# Nanobody variants against a helical site on a probable uroporphyrin-III C-methyltransferase

A protein surface that mixes carboxylates with hydrophobic side chains poses an awkward problem. Covering the hydrophobic groups is generally favorable, but a binder that does so may also strip water from the neighboring acids, which then need new hydrogen-bond partners. The site considered here, on a probable uroporphyrin-III C-methyltransferase, was of this kind: largely helical, with aspartates and glutamates set among leucines and a tyrosine.

Target sequence: MSDIRIARVYDDAESESRYRVLVDRLWPRGVKKDDLQFDRWDKEVAPSSELRKWFGHRAERFDEFAERYREELDSSEAPGALLDEAGDRPISLLIAAKDAEHNHAVVLKRYLEELAG

Starting nanobody: QVQLVESGGGMVQPGGSLRLSCAASGFTFRRRRMSWVRRAPGKGPEWVSTITQLLGKKSYAESVEGRFTISRDNAKNTLYLQMNSLKPEDTALYYCAKSNAGPTSIESAYWGQGTQVTVSS

Backbone model:
């Protein structure tokens, strides 16, 4: 059973016992790289630039965004590689987005849970 | 270590059918895209078909579209290729491949030994 949670880079640091992966394509504004406690910046698992720009954080587009992002993930080796690197460690998906309900990590978390089985 | 073992090839007449199997071990099968690739006599590798890891989306080379069907059984770690309406130009050594990059870029970490398909009168 995969233990995957979503956390914002602006909130309290995630435990060192977790595999902490930044899953935004762009580096978070106002965060120095030396100050972020994370294990990897995985841009390959983030939505494509084209899809991210089209979505534009518009909640009304989230359902279509989720469908298109799942297709991007399923055409990519990146999600499987992320699970392989994490091994048995619980995973923290780090993001900058403020909207806890309509962000790509919600989609990614579910996809990874289904892929891990 | 990764092992891919193809089977099910043989000799058939044009219009015939064959079903190829690929038994996979040494990796987490359900997490990987899987592909069939073939090599006709005197030619380099040609991508045939791919099936994705979770959604099971299937894609095919134009030359086999409508005649071949890729499928997988994740519980048995097995990949399949159902080949119908076979033509002499389908004659080739057929390989299954882990992590193929797709139709325009062929990159595979591992190939099996292949299974021969011969379509001849």

All the structures and binding outcomes below were predicted by computation, and none was measured in an assay. In each round a variant was made from the running best and compared with it.

## Round 1: T52V

T52V, in the binder's CDR2, ranked far worse than the starting design. The threonine had rested against the target's D74 and formed a hydrogen bond to it, whereas the valine variant could not be placed on the target with confidence. Valine has nearly the same shape but carries a methyl in place of the hydroxyl, so the likeliest cause was the loss of a polar partner for that carboxylate.

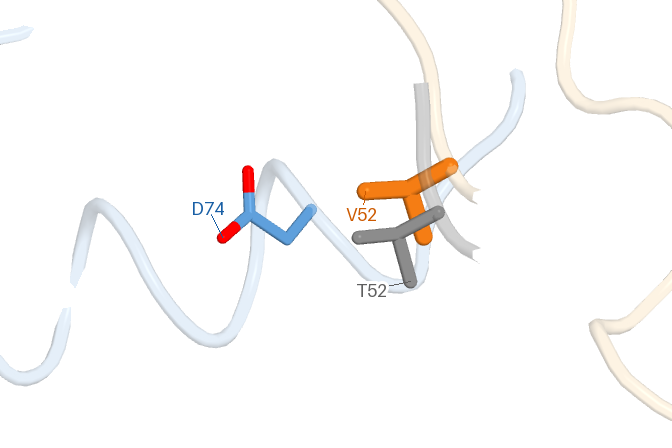
T52V beside target D74, with the old side chain in gray, the new one in orange and the target in blue. In every panel, a dashed line is a polar contact in that particular model; a bond that most other predictions lack is treated as absent in the text.

## Round 2: L55H

Predicted affinity decreased sharply with L55H, also in CDR2. The leucine had lain against target E71 and D74 while its backbone hydrogen-bonded to D74. No reliable pose emerged with histidine. Since histidine could in principle make the same backbone bond, the problem probably lay in the shape or polarity of its ring.

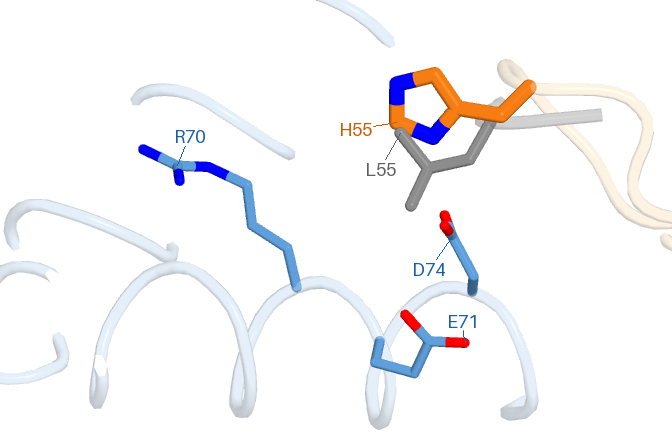
L55H with target residues R70, E71 and D74.

## Round 3: Q53Y

The CDR2 variant Q53Y was expected to be a much weaker binder. Glutamine had bridged two parts of the site, hydrogen-bonding to the target's S76 backbone and to Y111 while touching D74 and L115. The tyrosine variant had no dependable binding mode. A slender amide can both donate and accept hydrogen bonds, and a bulky phenol presumably could not reach the same partners.

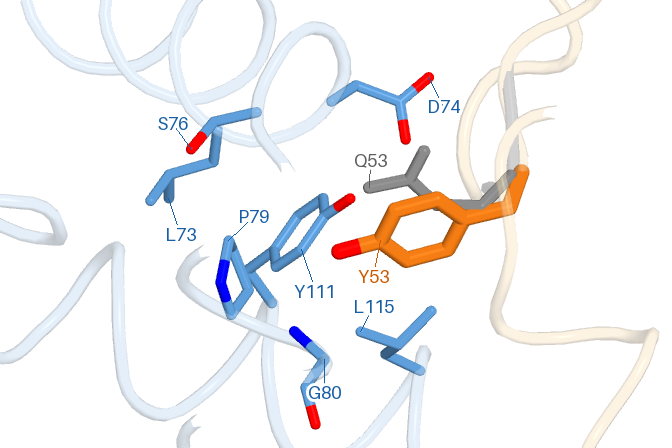
Q53Y laid onto the earlier design's pose, among target residues including D74, S76, Y111 and L115.

## Round 4: L54Y

With L54Y, the modelled interface deteriorated. This CDR2 leucine had nestled against target Y111, E114 and L115, its backbone bonded to D74. The variant adopted a different pose, in which the tyrosine lay against target G80, L83, D84 and A116 and the backbone bond went to D84. The move suggested that the larger ring was poorly accommodated where the leucine had been.

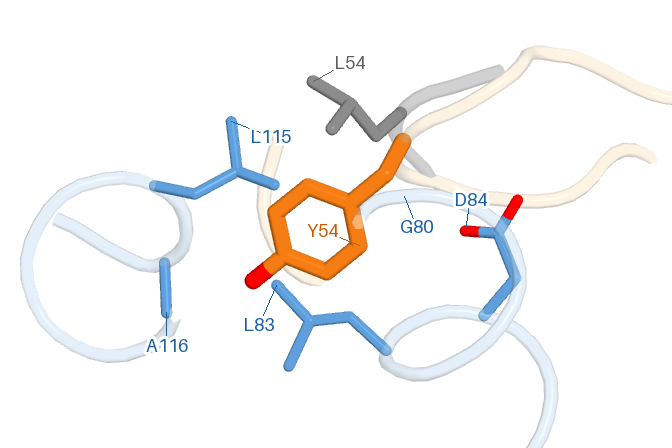
L54Y, with the old binder laid onto the new pose, near target G80, L83, D84, L115 and A116.

## Round 5: L55N

L55N was computed to be strongly unfavorable. In place of the leucine's contacts with target E71 and D74, there was no trustworthy arrangement to inspect. Asparagine is close to leucine in size but polar. Taken with the histidine result, this suggested that a nonpolar side chain helped seat the loop here, even beside two acids.

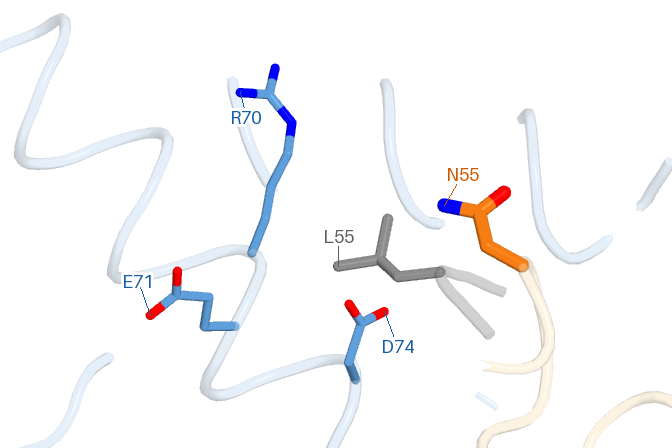
L55N next to target R70, E71 and D74.

## Round 6: L54M

The L54M variant ranked worse than the starting design. Methionine kept the backbone bond to target D74 and the packing against Y111, E114 and L115, and the binder's R31 even gained a hydrogen bond to the backbone of target A116. These contacts did not explain the decline, although ordering a more flexible side chain may have carried a cost.

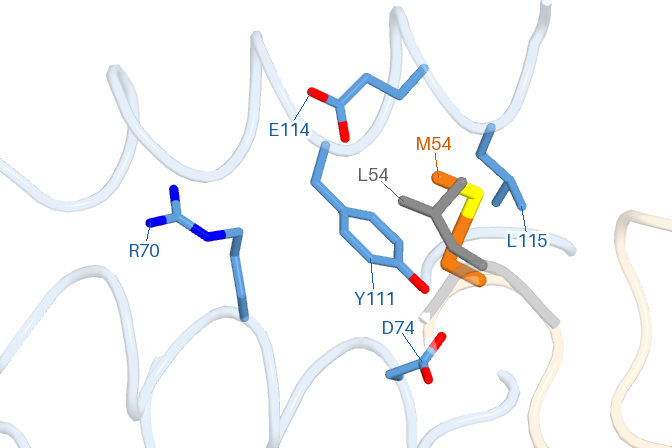
L54M with target R70, D74, Y111, E114 and L115.

## Round 7: R30L/T52K

Together, R30L and T52K caused a large decrease in predicted affinity. The binder's R30, in CDR1, had hydrogen-bonded to the backbone of target L115 and A116, and its T52 to target D74. The double variant's placement was uncertain. Lysine complements an aspartate in charge but may have been too long for this spot. The damage could not be assigned to either change alone.

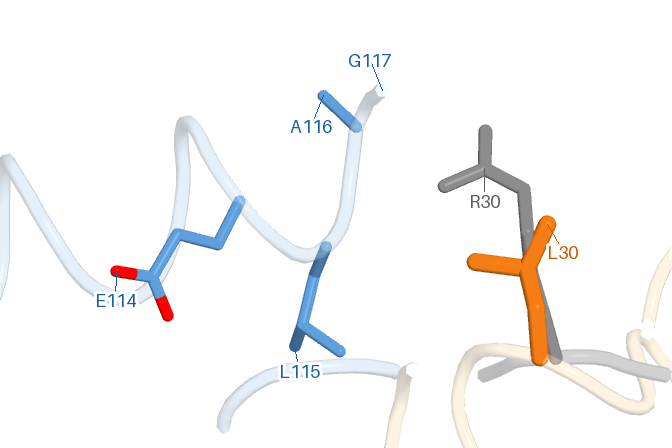
R30L near target E114, L115, A116 and G117.

## Round 8: T52Y

T52Y ranked far below the starting design, which therefore remained the running best. No convincing pose replaced the one in which threonine bonded to target D74. Tyrosine also has a hydroxyl, but holds it much farther from the backbone, probably too far to serve the same purpose.

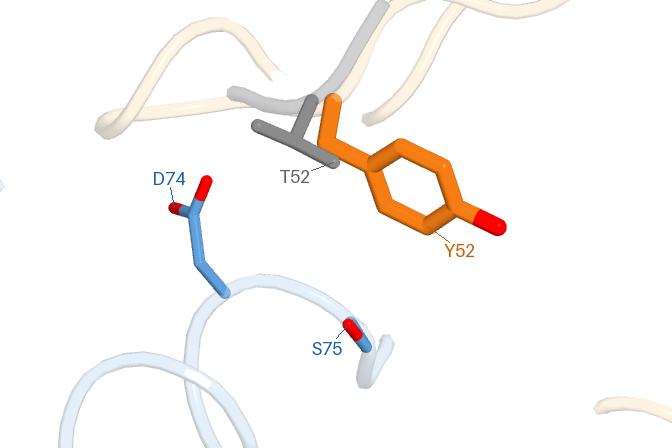
T52Y alongside target D74 and S75.

## Round 9: R32Y

Predicted affinity increased with R32Y in CDR1, and this variant became the running best. The arginine had formed a salt bridge with target E77. Tyrosine instead lay across E77 and G80 and hydrogen-bonded to D84 and the backbone of A81. Elsewhere, the binder's R30 lost its bond to the target's A116 backbone, and the binder's R33 lost its own salt bridge to E77.

Glycine leaves an open patch on a helix, and a flat ring with a polar tip seemed well suited to covering it. That fit apparently outweighed the lost ion pairs, which often contribute little when exposed to water.

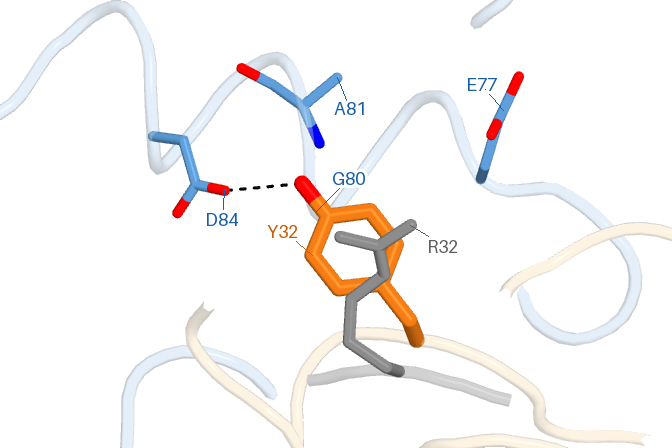
R32Y with target E77, G80, A81 and D84.

## Round 10: T52S/L54I

The paired change T52S/L54I was computed to be unfavorable and was not kept. Serine preserved the hydrogen bond and packing with target D74. Isoleucine preserved the backbone bond to D74 and the contacts with target Y111, E114 and L115. With the same partners throughout, the contacts offered no explanation. The missing methyl at position 52, the shifted branch at position 54, or both may have loosened the fit.

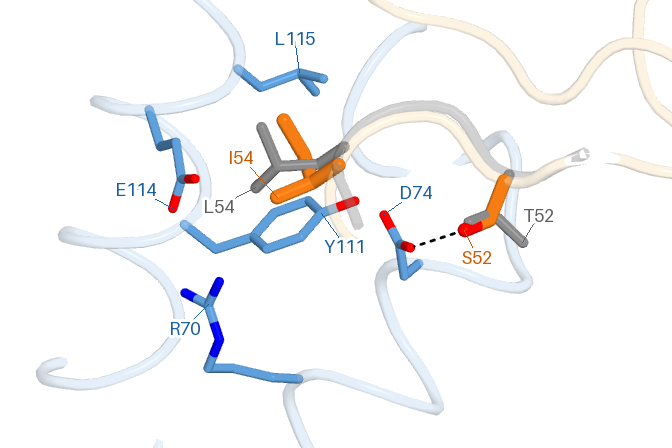
T52S and L54I with target R70, D74, Y111, E114 and L115.

## Round 11: R33F

The modelled interface improved with R33F, which was carried forward alongside R32Y. Already without its salt bridge, this CDR1 arginine had been touching target S75 and bonding to its backbone. Phenylalanine gave up that bond and settled against both S75 and the loop residue S76.

The surrounding contacts shifted too. The binder's R30 regained its bond to the target's A116 backbone, R31 met target G80, and P103 in CDR3 met target S75, while the binder's S99 lost its hydrogen bond to target E77. A rigid ring may have covered the small serines better and let the neighboring residues draw closer.

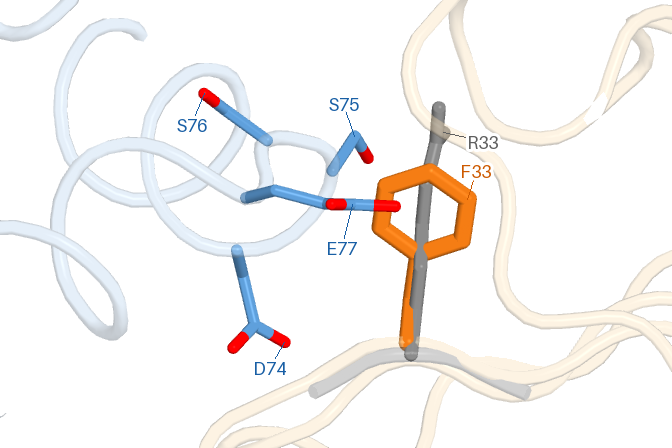
R33F beside target D74, S75, S76 and E77.

## Round 12: S99T

S99T, in CDR3, ranked far worse than the running best. Serine had only grazed target E77, and threonine did the same, so the interface contacts did not account for so large an effect. The added methyl might have disturbed the conformation of CDR3 or its packing within the nanobody.

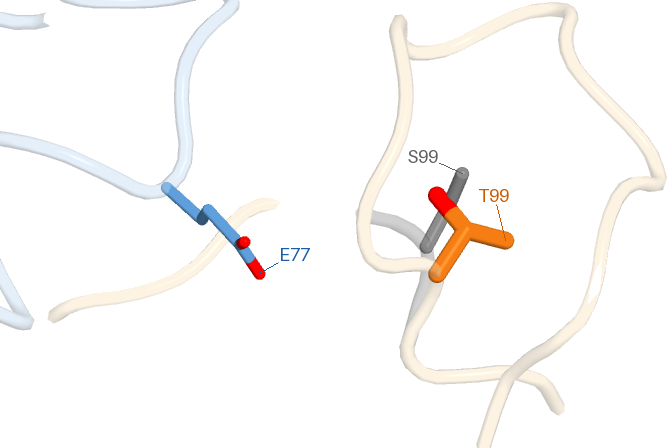
S99T near target E77.

## Round 13: Q53F

Q53F brought a steep decrease in predicted affinity. In the running best, the glutamine hydrogen-bonded to target Y111 and to the backbone of L73 and S76, while fitting against D74 and L115. The phenylalanine variant could not be positioned reliably. Its ring offered nothing to replace those bonds, and the similar result with tyrosine pointed to a need for the amide's shape and polarity.

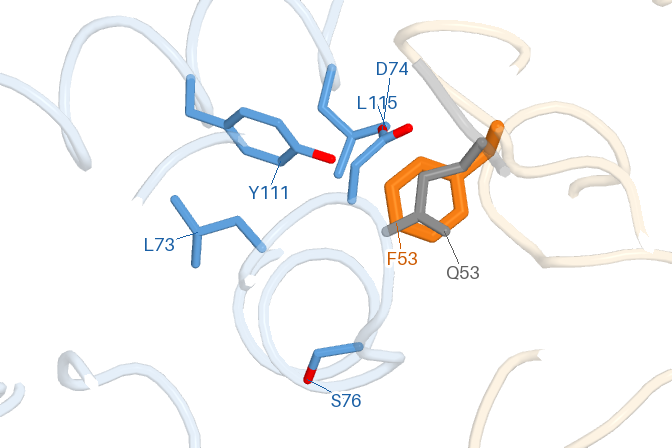
Q53F among target L73, D74, S76, Y111 and L115.

## Round 14: R30S/N100G

The R30S/N100G variant was expected to be a stronger binder and took over as the running best. At position 30, the arginine's bonds to the backbone of target L115 and A116 gave way to a marginal contact with L115. At position 100 in CDR3, asparagine and glycine alike scarcely reached target E77.

No new contact explained the gain. Glycine may have relaxed the loop, or serine may have spared the cost of holding an arginine still, but neither change was tried alone.

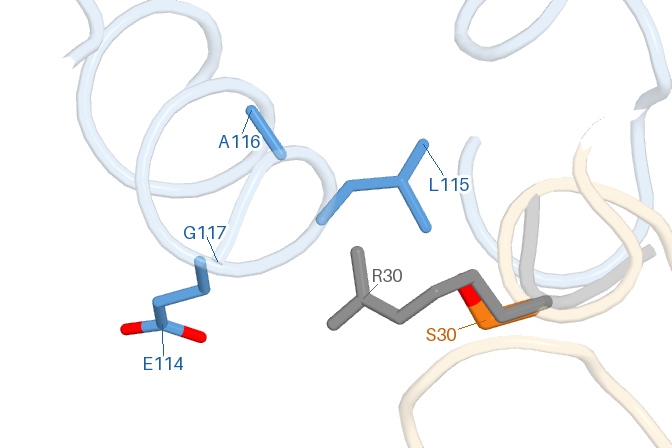
R30S with target E114, L115, A116 and G117.

## Round 15: S30E

S30E left the ranking essentially unchanged, and serine was retained. Both side chains merely brushed target L115. That an extra negative charge was tolerated on a binder facing an acidic site suggested that position 30 lay at the rim, largely in solvent.

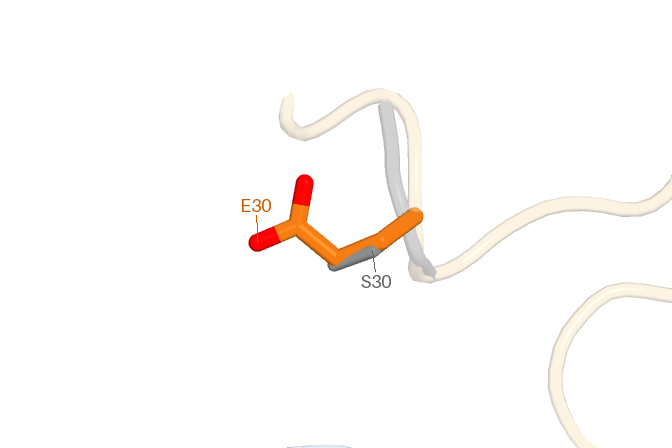
S30E, with no target residue close enough to be drawn.

## Round 16: T52Y

Made this time on the updated running best, T52Y was again computed to be highly unfavorable. Here there was a pose to examine: tyrosine leaned on target D74 and S75 but lacked the threonine's hydrogen bond to D74. The binder's Y32 also lost its bond to the target's A81 backbone, and L54 lost contact with target L115. The ring appeared to wedge the surfaces apart, with effects reaching into CDR1.

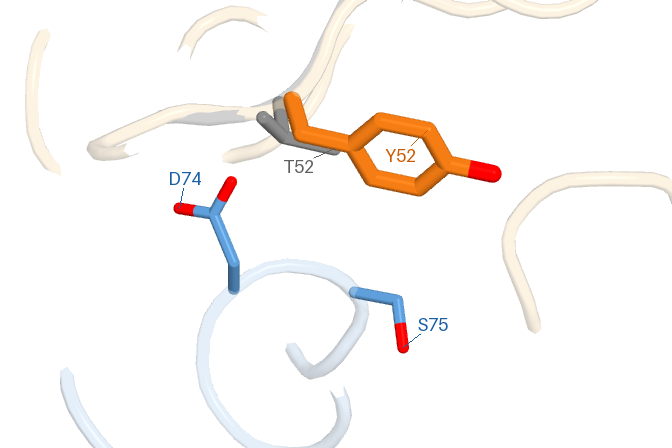
T52Y with target residues D74 and S75.

## The overall best: R30S/R32Y/R33F/N100G

The best design of the series was the one from round 14, carrying R30S/R32Y/R33F/N100G. It ranked far better than the start, and its interface was predicted with confidence.

Final sequence: QVQLVESGGGMVQPGGSLRLSCAASGFTFSRYFMSWVRRAPGKGPEWVSTITQLLGKKSYAESVEGRFTISRDNAKNTLYLQMNSLKPEDTALYYCAKSGAGPTSIESAYWGQGTQVTVSS

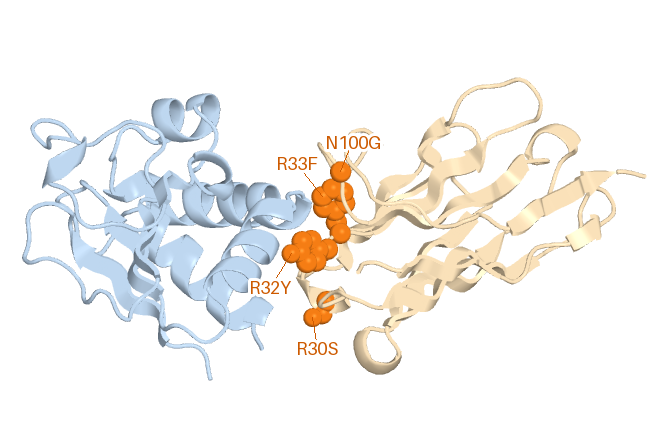
The whole final complex, with the target in pale blue, the binder in pale orange and the side chains that differ from the start as orange spheres.

## What this target wants from a binder

The predictions favored a CDR2 fitted closely around target D74, which took hydrogen bonds from the binder's T52 and from the backbone of L54 and L55. Position 52 did best with threonine's short reach and hydroxyl, and position 53 with a glutamine linking the target's backbone to Y111. Leucine was preferred at 54, against target Y111, E114 and L115, and at 55, against D74. Every variant that altered these four positions ranked worse, most severely those with valine or a large residue at 52, an aromatic ring at 53 or a polar side chain at 55.

In CDR1, the predictions favored aromatic rings over two of the arginines, despite the site's acidity. Tyrosine at 32 covered target E77 and G80 and bonded to D84, while phenylalanine at 33 covered target S75 and S76. The binder's R31 paired with target D84 and lay against L83 and L115, though it was never varied. Position 30 accepted serine or glutamate about equally.

CDR3 played a smaller part in the final model, with S99 against target E77 and P103 against target S75. Even so, threonine at 99 was strongly disfavored, and glycine at 100 was supported only in combination with serine at 30. Overall, the predictions favored compact hydrogen-bonding groups around target D74 and flat rings over the target's small residues, and charge alone was a poor guide to choosing a side chain.